Student: Which surface does this nanobody cover on its target, an MmcQ/YjbR family DNA-binding protein from Bacteroidota?

Target sequence: MEEQYFNEIRKRFCSNATEIEEGKMMSFEAIKYKRKVFAFFTGNKKMVFKLGKEFNPDTQDFDINVFNPYVKRAPFNGWFEVPYSAKEYWPTLTEKSLSLLKSEM

Starting nanobody: QVQLQESGGGLVQAGGSLRLSCAASGSSIDNMLMGWYRQAPGKQREFVAISLSPNPRYAGSVKGRFTISRDNAKNTVYLQMNSLEPEDTAVYYCNVLYENLEYWGQGTQVTVSA

The predicted pose of the binder on its target:
């Protein structure tokens, strides 16, 4: 269910541009633009997005948290995780992450 | 710019152990997803392990035998490889995601003799 919906989002983005690719990043299924990772699906059934270090998850009205792959360490700077319970935001955040990556290139 | 330096490879008999190290520069390993891949001769590079807390992830073929760990003071990730088998013979690569890019080390050869 969770991974299936991620795959649907990924397929949609890949079908809209040839520069957007499926792939893996360290066993996680990922979405890439010109070989750069901007979103991926984790083993805990969440999507993770690069939204930048200025993005504030506390101002959002849905469940989004800093991505922290190392408990008791500083969060992963500029990356955020969103559970399936907030899946309605996954497509919009995928687009936001892609746009950020394009603006940095 | 992230740079990665692997070390600790070598020749070992089956049943033996090795510890690989990957020292990172350019940023703290707290800002990196770090893991290990390996490539045996004539085969595609395959996933070995990723450093996650509290529970790292491993390829099924190495689970229970390999342990990945971190030393933030040395900015280094380790792969402890126990109960080595000839099938573990490969070049082992440190792999990092930093920002949007993947970085790879130069590789360190591990050879396990029967």
């Amino acid at each position: 269910m969770e991974e299936q919906y991620f795959n649907e989002i990924r397929k949609r983005f890949c079908s809209n541009a040839t520069e957007i690719e499926e792939g893996k990043m360290m066993s996680f299924e990922a979405i890439k633009y010109k070989r750069k990772v901007f979103a991926f699906f984790t083993g805990n059934k969440k999507m993770v997005f690069k939204l930048g270090k200025e993005f504030n998850p506390d101002t959002q009205d849905f469940d989004i948290n800093v991505f922290n792959p190392y408990v008791k360490r500083a969060p992963f700077n500029g990356w955020f995780e969103v559970p399936y319970s907030a899946k309605e935001y996954w497509p919009t955040l995928t687009e936001k992450s892609l746009s950020l990556l394009k603006s940095e290139m | 710019q992230v740079q990665l330096q692997e070390s600790g490879g070598g020749l070992v008999q089956a049943g033996g152990s090795l510890r690989l190290s990957c020292a990172a520069s350019g940023s703290s390993i707290d800002n990196m997803l770090m893991g290990w891949y390996r490539q045996a001769p004539g085969k595609q590079r395959e996933f070995v392990a990723i450093s996650l807390s509290p529970n790292p992830r491993y390829a099924g073929s190495v689970k229970g035998r390999f342990t990945i760990s971190r030393d933030n003071a040395k900015n280094t990730v380790y792969l402890q490889m126990n109960s080595l088998e000839p099938e573990d013979t490969a070049v082992y690569y440190c792999n990092v995601l930093y920002e949007n890019l993947e970085y790879w080390g130069q590789g360190t050869q591990v050879t396990v003799s029967a």

Tutor: Mostly strands and loops, where the target's Met25, Met26, Phe28, Pro69 and Tyr70 form a largely hydrophobic patch, with Lys50 and Arg73 supplying positive charge. Numbering is sequential along each chain and follows no antibody scheme. All structures and binding effects here are computed and would need experiments to confirm them. Each variant is compared with the working design, the best so far.

Student: Does changing the binder's Asp30 to Glu, in CDR1, make a better binder?

Tutor: No, it is predicted to be poorer. Asp30 forms a salt bridge with the target's Arg73, while Glu makes no stable contact. The charge is unchanged, so the extra length probably misplaces it.

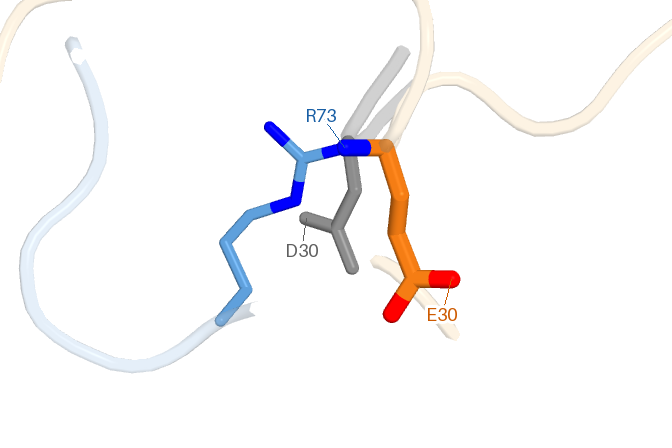
Asp30 to Glu beside Arg73, with the old side chain gray, the new one orange and target residues blue. Here and below, any dashes link polar atoms that lie close in one sampled model; only those that persist from model to model count as bonds in the text.

Student: With Leu33 to Trp in CDR1 and Glu102 to Arg in CDR3, would binding stay the same?

Tutor: No, predicted binding falls sharply. Leu33 nestles among the target's Met25, Met26, Phe67, Pro69 and Phe76, and Glu102 pairs with its Lys32. The variant cannot be placed reliably, so crowding and charge repulsion are only guesses.

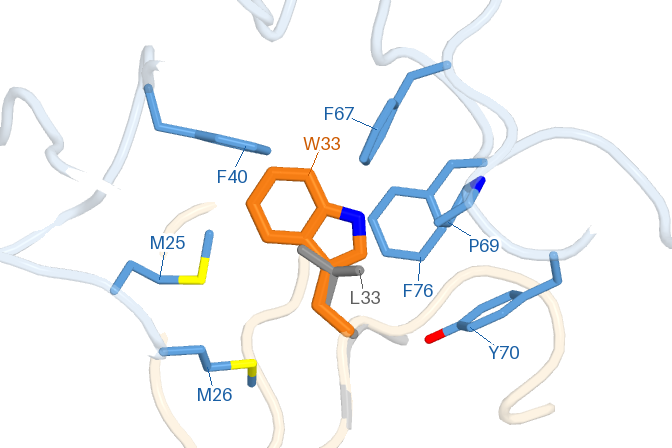
Leu33 to Trp, laid onto the earlier pose, among target Met25, Met26, Phe67, Pro69 and Phe76.

Student: If we swap Met34 to Leu in CDR1, does the binder hold on differently?

Tutor: Not really; the predicted hold is about the same. Both side chains only graze the target's Met26 and Tyr70. Met34 stays.

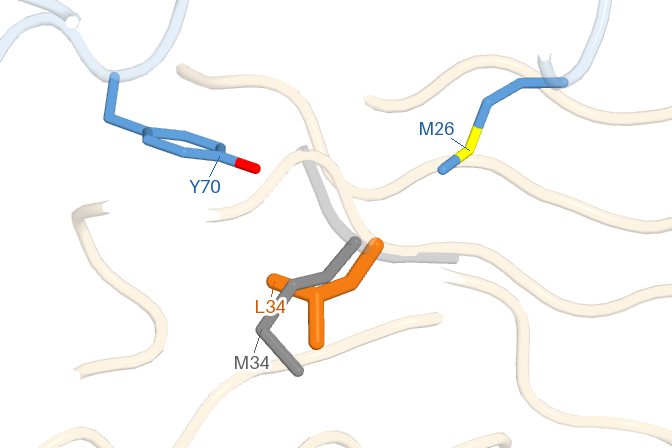
Met34 to Leu near target Met26 and Tyr70.

Student: Is Asn31 to Arg in CDR1, with Arg57 to Tyr in CDR2, an improvement?

Tutor: No, it is modelled as far poorer, with no dependable pose. Asn31 hardly meets the target, whereas Arg57 hydrogen-bonds to the target's Ser27 and lies against Phe28. Losing that bond may matter, but the substitutions cannot be separated.

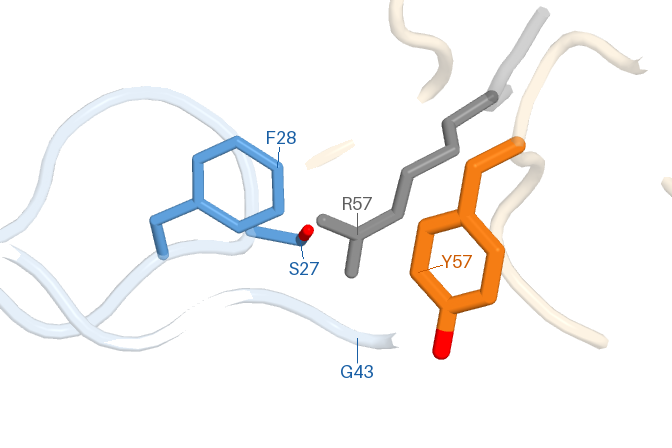
Arg57 to Tyr beside target Ser27 and Phe28.

Student: Would Asn31 to Glu, with Glu99 to Arg in CDR3, leave binding unchanged?

Tutor: No, it is expected to decrease. Glu99 forms a salt bridge with the target's Lys50, so Arg could bring like charges together. The new pose is uncertain, and Glu31 may contribute too.

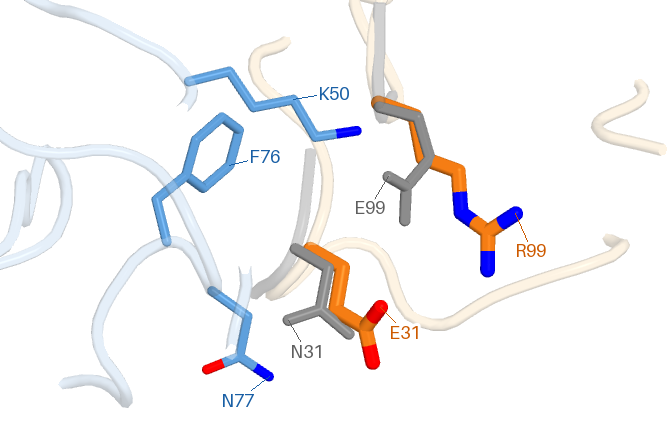
Glu99 to Arg and Asn31 to Glu, with target Lys50, Phe76 and Asn77.

Student: What happens to the hold with Met32 to Tyr in CDR1 and Leu52 to Arg in CDR2?

Tutor: It loses much of its predicted hold. Met32 bonds through its backbone to the target's Tyr70, and Leu52 brushes Phe28, Pro69 and Tyr70. A charge may suit those rings poorly, though no trustworthy pose emerges to show it.

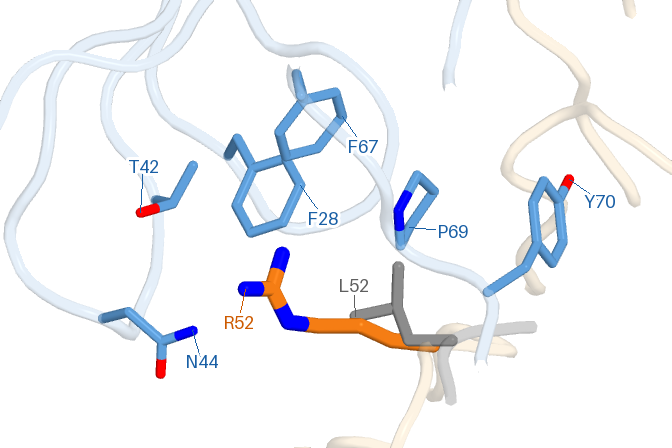
Leu52 to Arg near target Phe28, Pro69 and Tyr70.

Student: Does Leu33 to Val, with Asn100 to Gln in CDR3, bind better?

Tutor: No, the prediction is poorer, and the placement unclear. Asn100 hydrogen-bonds to the target's Val37 backbone and to Lys50. Gln might overreach those partners, while Val might underfill the space Leu33 occupies.

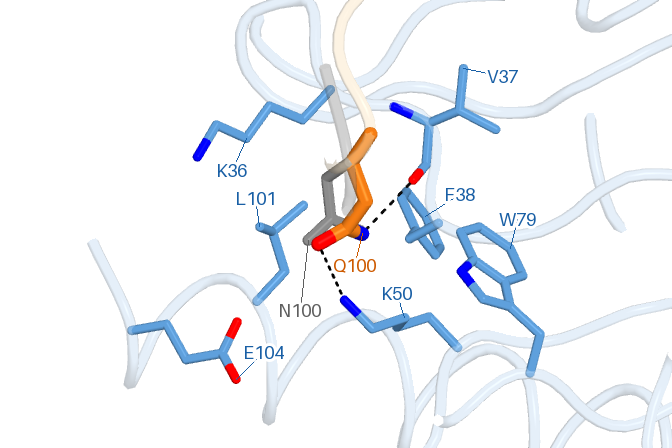
Asn100 to Gln beside target Val37 and Lys50.

Student: If Ser53 to Asp in CDR2 were the only difference, would binding remain the same?

Tutor: No, computed binding increases. Asp keeps serine's backbone bond to the target's Pro69 and its packing on Tyr70, and adds packing on Val71 and a hydrogen bond to that residue's backbone. This probably outweighs the bonds that the binder's Ser51 and Arg70 lose to Tyr70. Asp53 joins the working design.

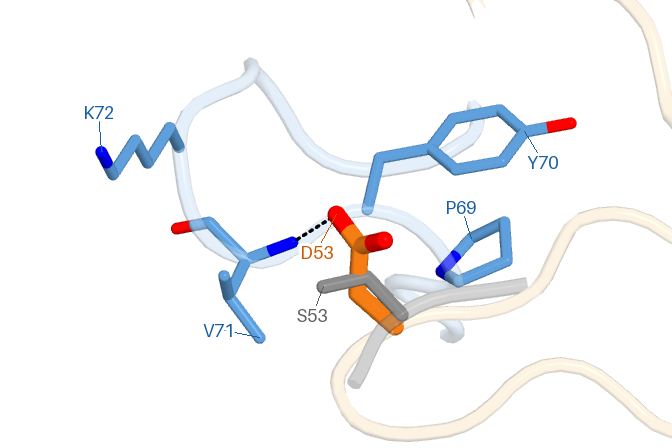
Ser53 to Asp beside target Pro69, Tyr70 and Val71.

Student: If we swap Leu97 to Met and Asn100 to Val, both in CDR3, does the hold change?

Tutor: Yes, it is predicted to weaken greatly, leaving no credible pose. Leu97 rests on the target's Met25, Val37 and Trp79. Val cannot make the side-chain hydrogen bonds of Asn100, a plausible cost, though Met97 may share responsibility.

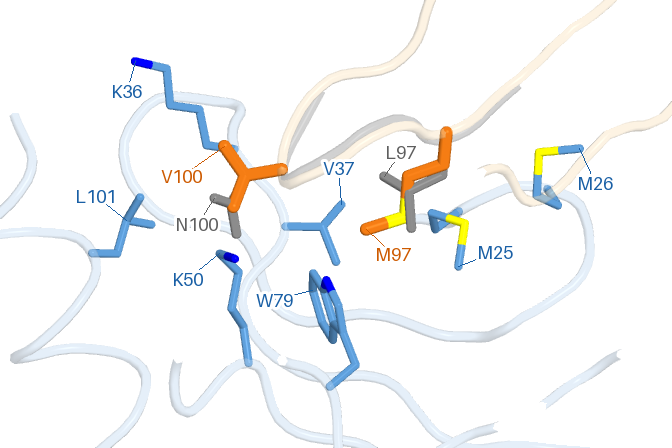
Asn100 to Val and Leu97 to Met, with target Met25, Val37, Lys50 and Trp79.

Student: Is the version with Leu52 to Tyr and Leu97 to Phe a better binder?

Tutor: Yes, it is modelled as better. Where Leu52 only skimmed the surface, Tyr settles against the target's Phe28, Phe67 and Pro69. Phe97 keeps leucine's partners and adds Met26, although the binder's Glu102 loses its salt bridge. Larger rings seem to fill this hydrophobic surface more fully, but neither can be credited alone. Both enter the working design.

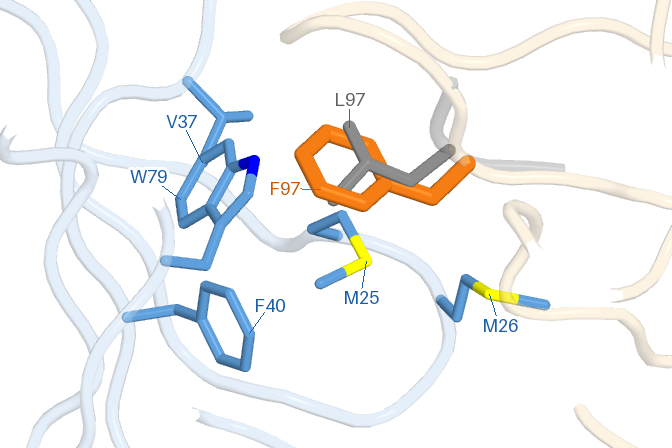
Leu97 to Phe among target Met25, Met26, Val37 and Trp79.

Student: Would binding stay level with Leu33 to Ile and Asp53 to Tyr?

Tutor: No, it is expected to drop steeply. Ile33 retains leucine's contacts and adds others, but Tyr53 gives up the packing and hydrogen bond at the target's Val71. The binder's Arg57 also loses its bond to Ser27. These losses may outweigh the added contacts.

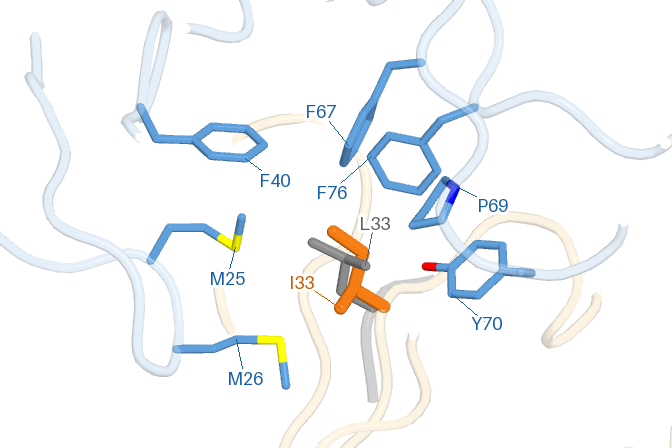
Leu33 to Ile among target Met25, Met26, Phe67, Pro69, Tyr70 and Phe76.

Student: Does swapping Asp30 to Arg, with Leu101 to Phe in CDR3, alter the hold?

Tutor: Yes, the predicted hold is much weaker. Arg30 still touches the target's Arg73, but the salt bridge gives way to neighboring positive charges. Phe101 leans on the target's Lys36 just as Leu did, so the charge reversal is the likelier cause.

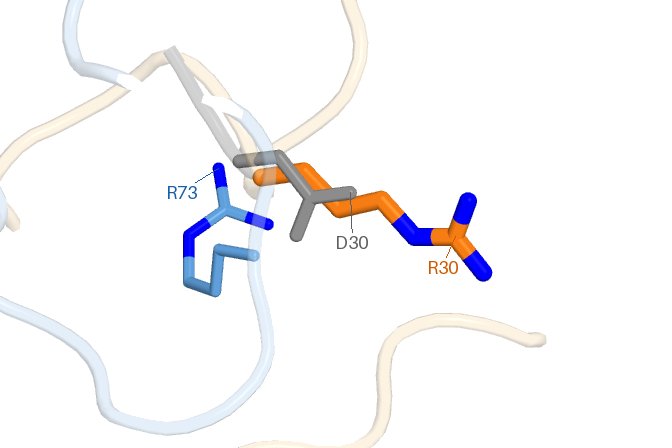
Asp30 to Arg beside target Arg73.

Student: Is Asp53 to Ser, with Arg57 to Leu, any better?

Tutor: No, it is predicted to be poorer. Ser53 loses the target's Val71, consistent with the earlier comparison of Ser and Asp. Leu57 lies against the target's Phe28 but cannot replace arginine's hydrogen bond to Ser27.

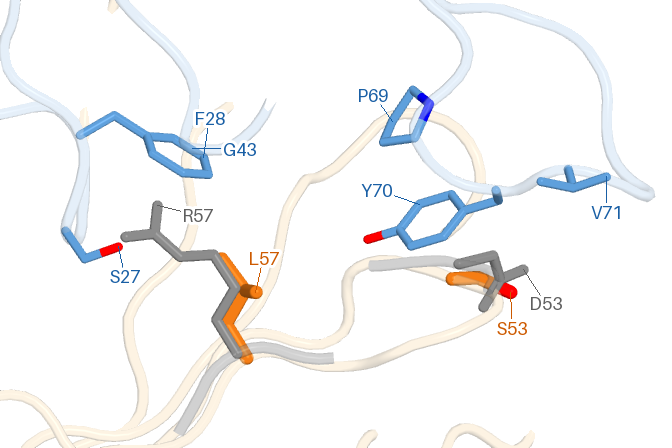
Asp53 to Ser and Arg57 to Leu, with target Ser27, Phe28, Pro69, Tyr70 and Val71.

Student: With Asp53 to Gly alone, would binding remain the same?

Tutor: No, computed binding decreases greatly. Gly keeps only the backbone bond to the target's Pro69, losing Tyr70 and Val71. The side chain seems to matter, and glycine may also loosen the loop.

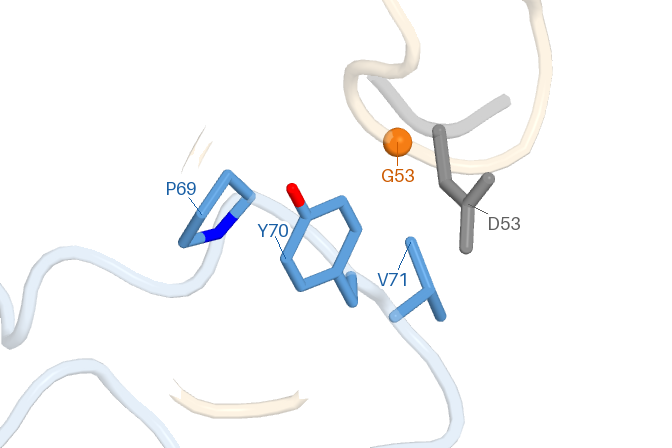
Asp53 to Gly beside target Pro69, Tyr70 and Val71.

Student: If we swap Asn31 to Ser, and Ile50 to Val in CDR2, does it hold differently?

Tutor: Yes, it is predicted to hold on better. Ser31 grazes the target's Phe76 as Asn did, and Val50 sits on Met26 and Phe28 as Ile did, so the contacts do not explain the gain. The working design takes both.

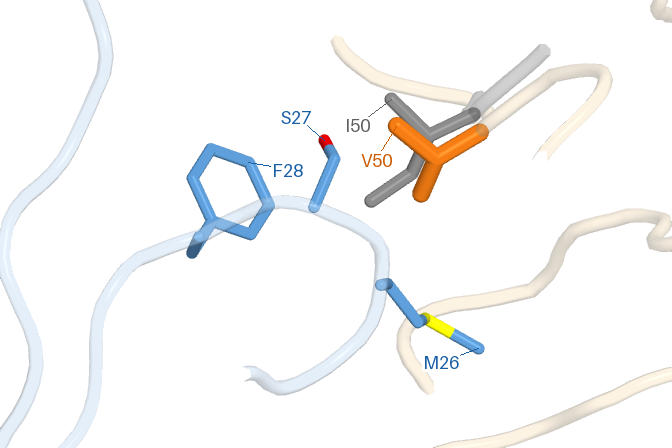
Ile50 to Val beside target Met26, Ser27 and Phe28.

Student: Does Phe97 to Met, with Glu102 to Ser, make a better binder?

Tutor: No, it is modelled as far poorer and has no reliable pose. Phe97 covers the target's Met25, Met26, Val37 and Trp79, and Glu102 also touches Met25. A flexible Met and a short Ser may cover that patch less well.

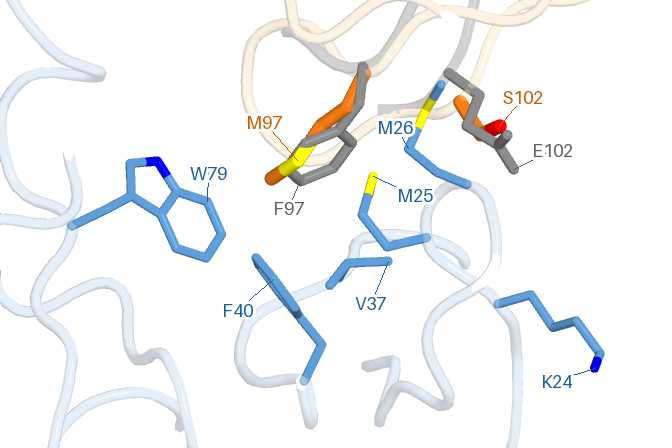
Phe97 to Met and Glu102 to Ser, with target Met25, Met26, Val37 and Trp79.

Student: Would Leu33 to Phe, with Arg57 to Leu, keep binding as it is?

Tutor: No, it is expected to fall a long way. Phe33 reaches further, adding the target's Phe28, Phe67 and Tyr70, but Leu57 lacks the bond to Ser27, and the binder's Glu99 loses its salt bridge with Lys50. Touching more residues need not mean fitting better.

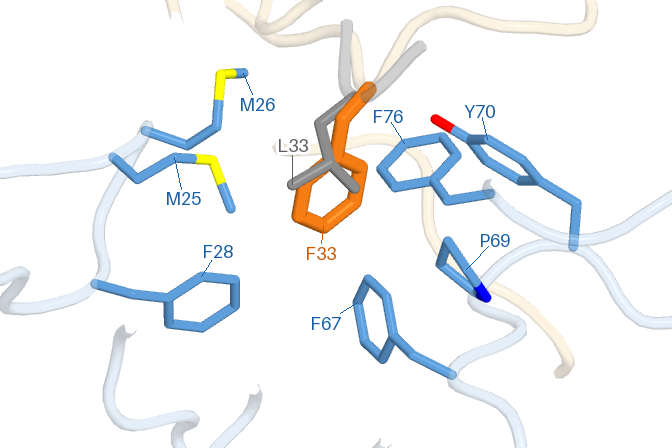
Leu33 to Phe among target Met25, Met26, Phe28, Phe67, Pro69, Tyr70 and Phe76.

Student: Does swapping Asp30 to Val change the hold?

Tutor: Yes, the predicted hold weakens. Val rests against the target's Arg73 but cannot form the salt bridge, which suggests that packing is no substitute for the charge pair.

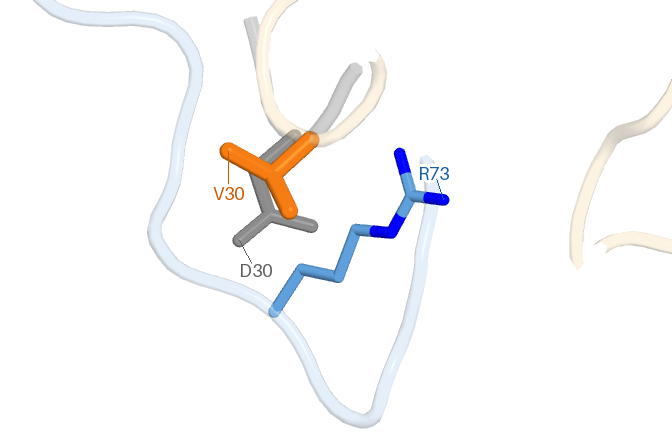
Asp30 to Val beside target Arg73.

Student: Is Asp30 to Tyr, with Arg57 to Gly, a better binder?

Tutor: No, the prediction is far poorer. Tyr30 trades the salt bridge for packing on the target's Arg73, and Gly57 lets go of Ser27 and Phe28. The binder's Asp53 also loses its bond to Val71, so several losses probably add up.

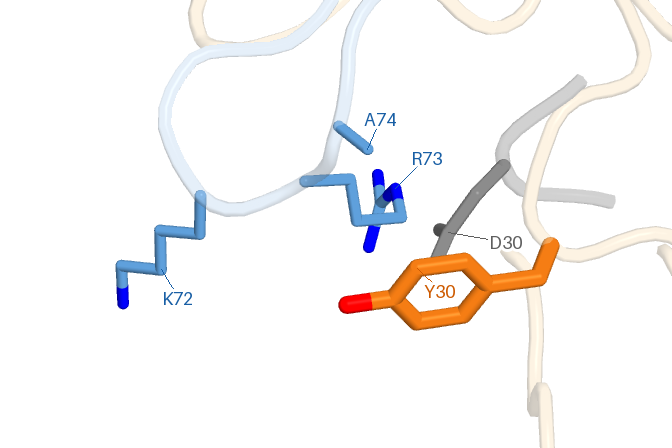
Asp30 to Tyr beside target Lys72, Arg73 and Ala74.

Student: Which design is best overall?

Tutor: The one carrying Asn31 to Ser, Ile50 to Val, Leu52 to Tyr, Ser53 to Asp and Leu97 to Phe. It is predicted to bind far better than the start, and its interface is modelled with confidence.

Final sequence: QVQLQESGGGLVQAGGSLRLSCAASGSSIDSMLMGWYRQAPGKQREFVAVSYDPNPRYAGSVKGRFTISRDNAKNTVYLQMNSLEPEDTAVYYCNVFYENLEYWGQGTQVTVSA

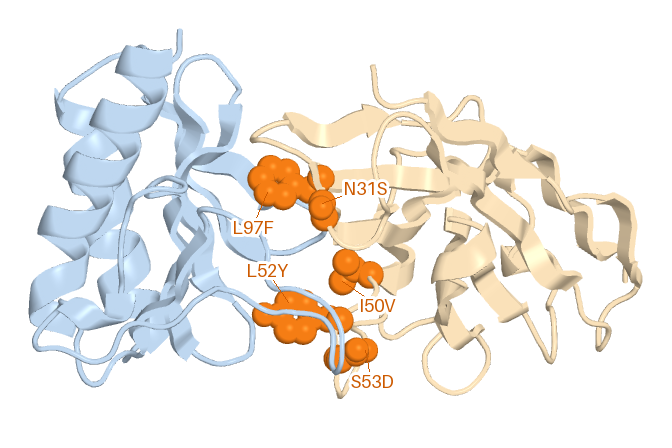
The whole final complex, with the target pale blue, the binder pale orange and side chains that differ from the start as orange spheres.

Student: So what does this target want from a binder?

Tutor: The predictions favor a hydrophobic center bordered by well-placed polar groups. The binder's Leu33, Val50, Tyr52 and Phe97 cover the patch around the target's Met25, Met26, Phe28 and Pro69, helped by framework Tyr37 and Phe47 on Met26. Aromatic rings at binder positions 52 and 97 are favored as a pair.

The clearest evidence, from single substitutions, is for short acidic side chains: Asp30 to pair with the target's Arg73, and Asp53 to reach the backbone of its Val71. The predictions also favor keeping Leu33, Arg57 for the target's Ser27, Glu99 for its Lys50, and Asn100 for its Val37 and Lys50, although these are only ever changed alongside another residue.

They disfavor lengthening or neutralizing Asp30, shrinking Asp53, and variants that place a positive charge opposite the target's Arg73 or Lys50 or give up polar bonds for extra packing.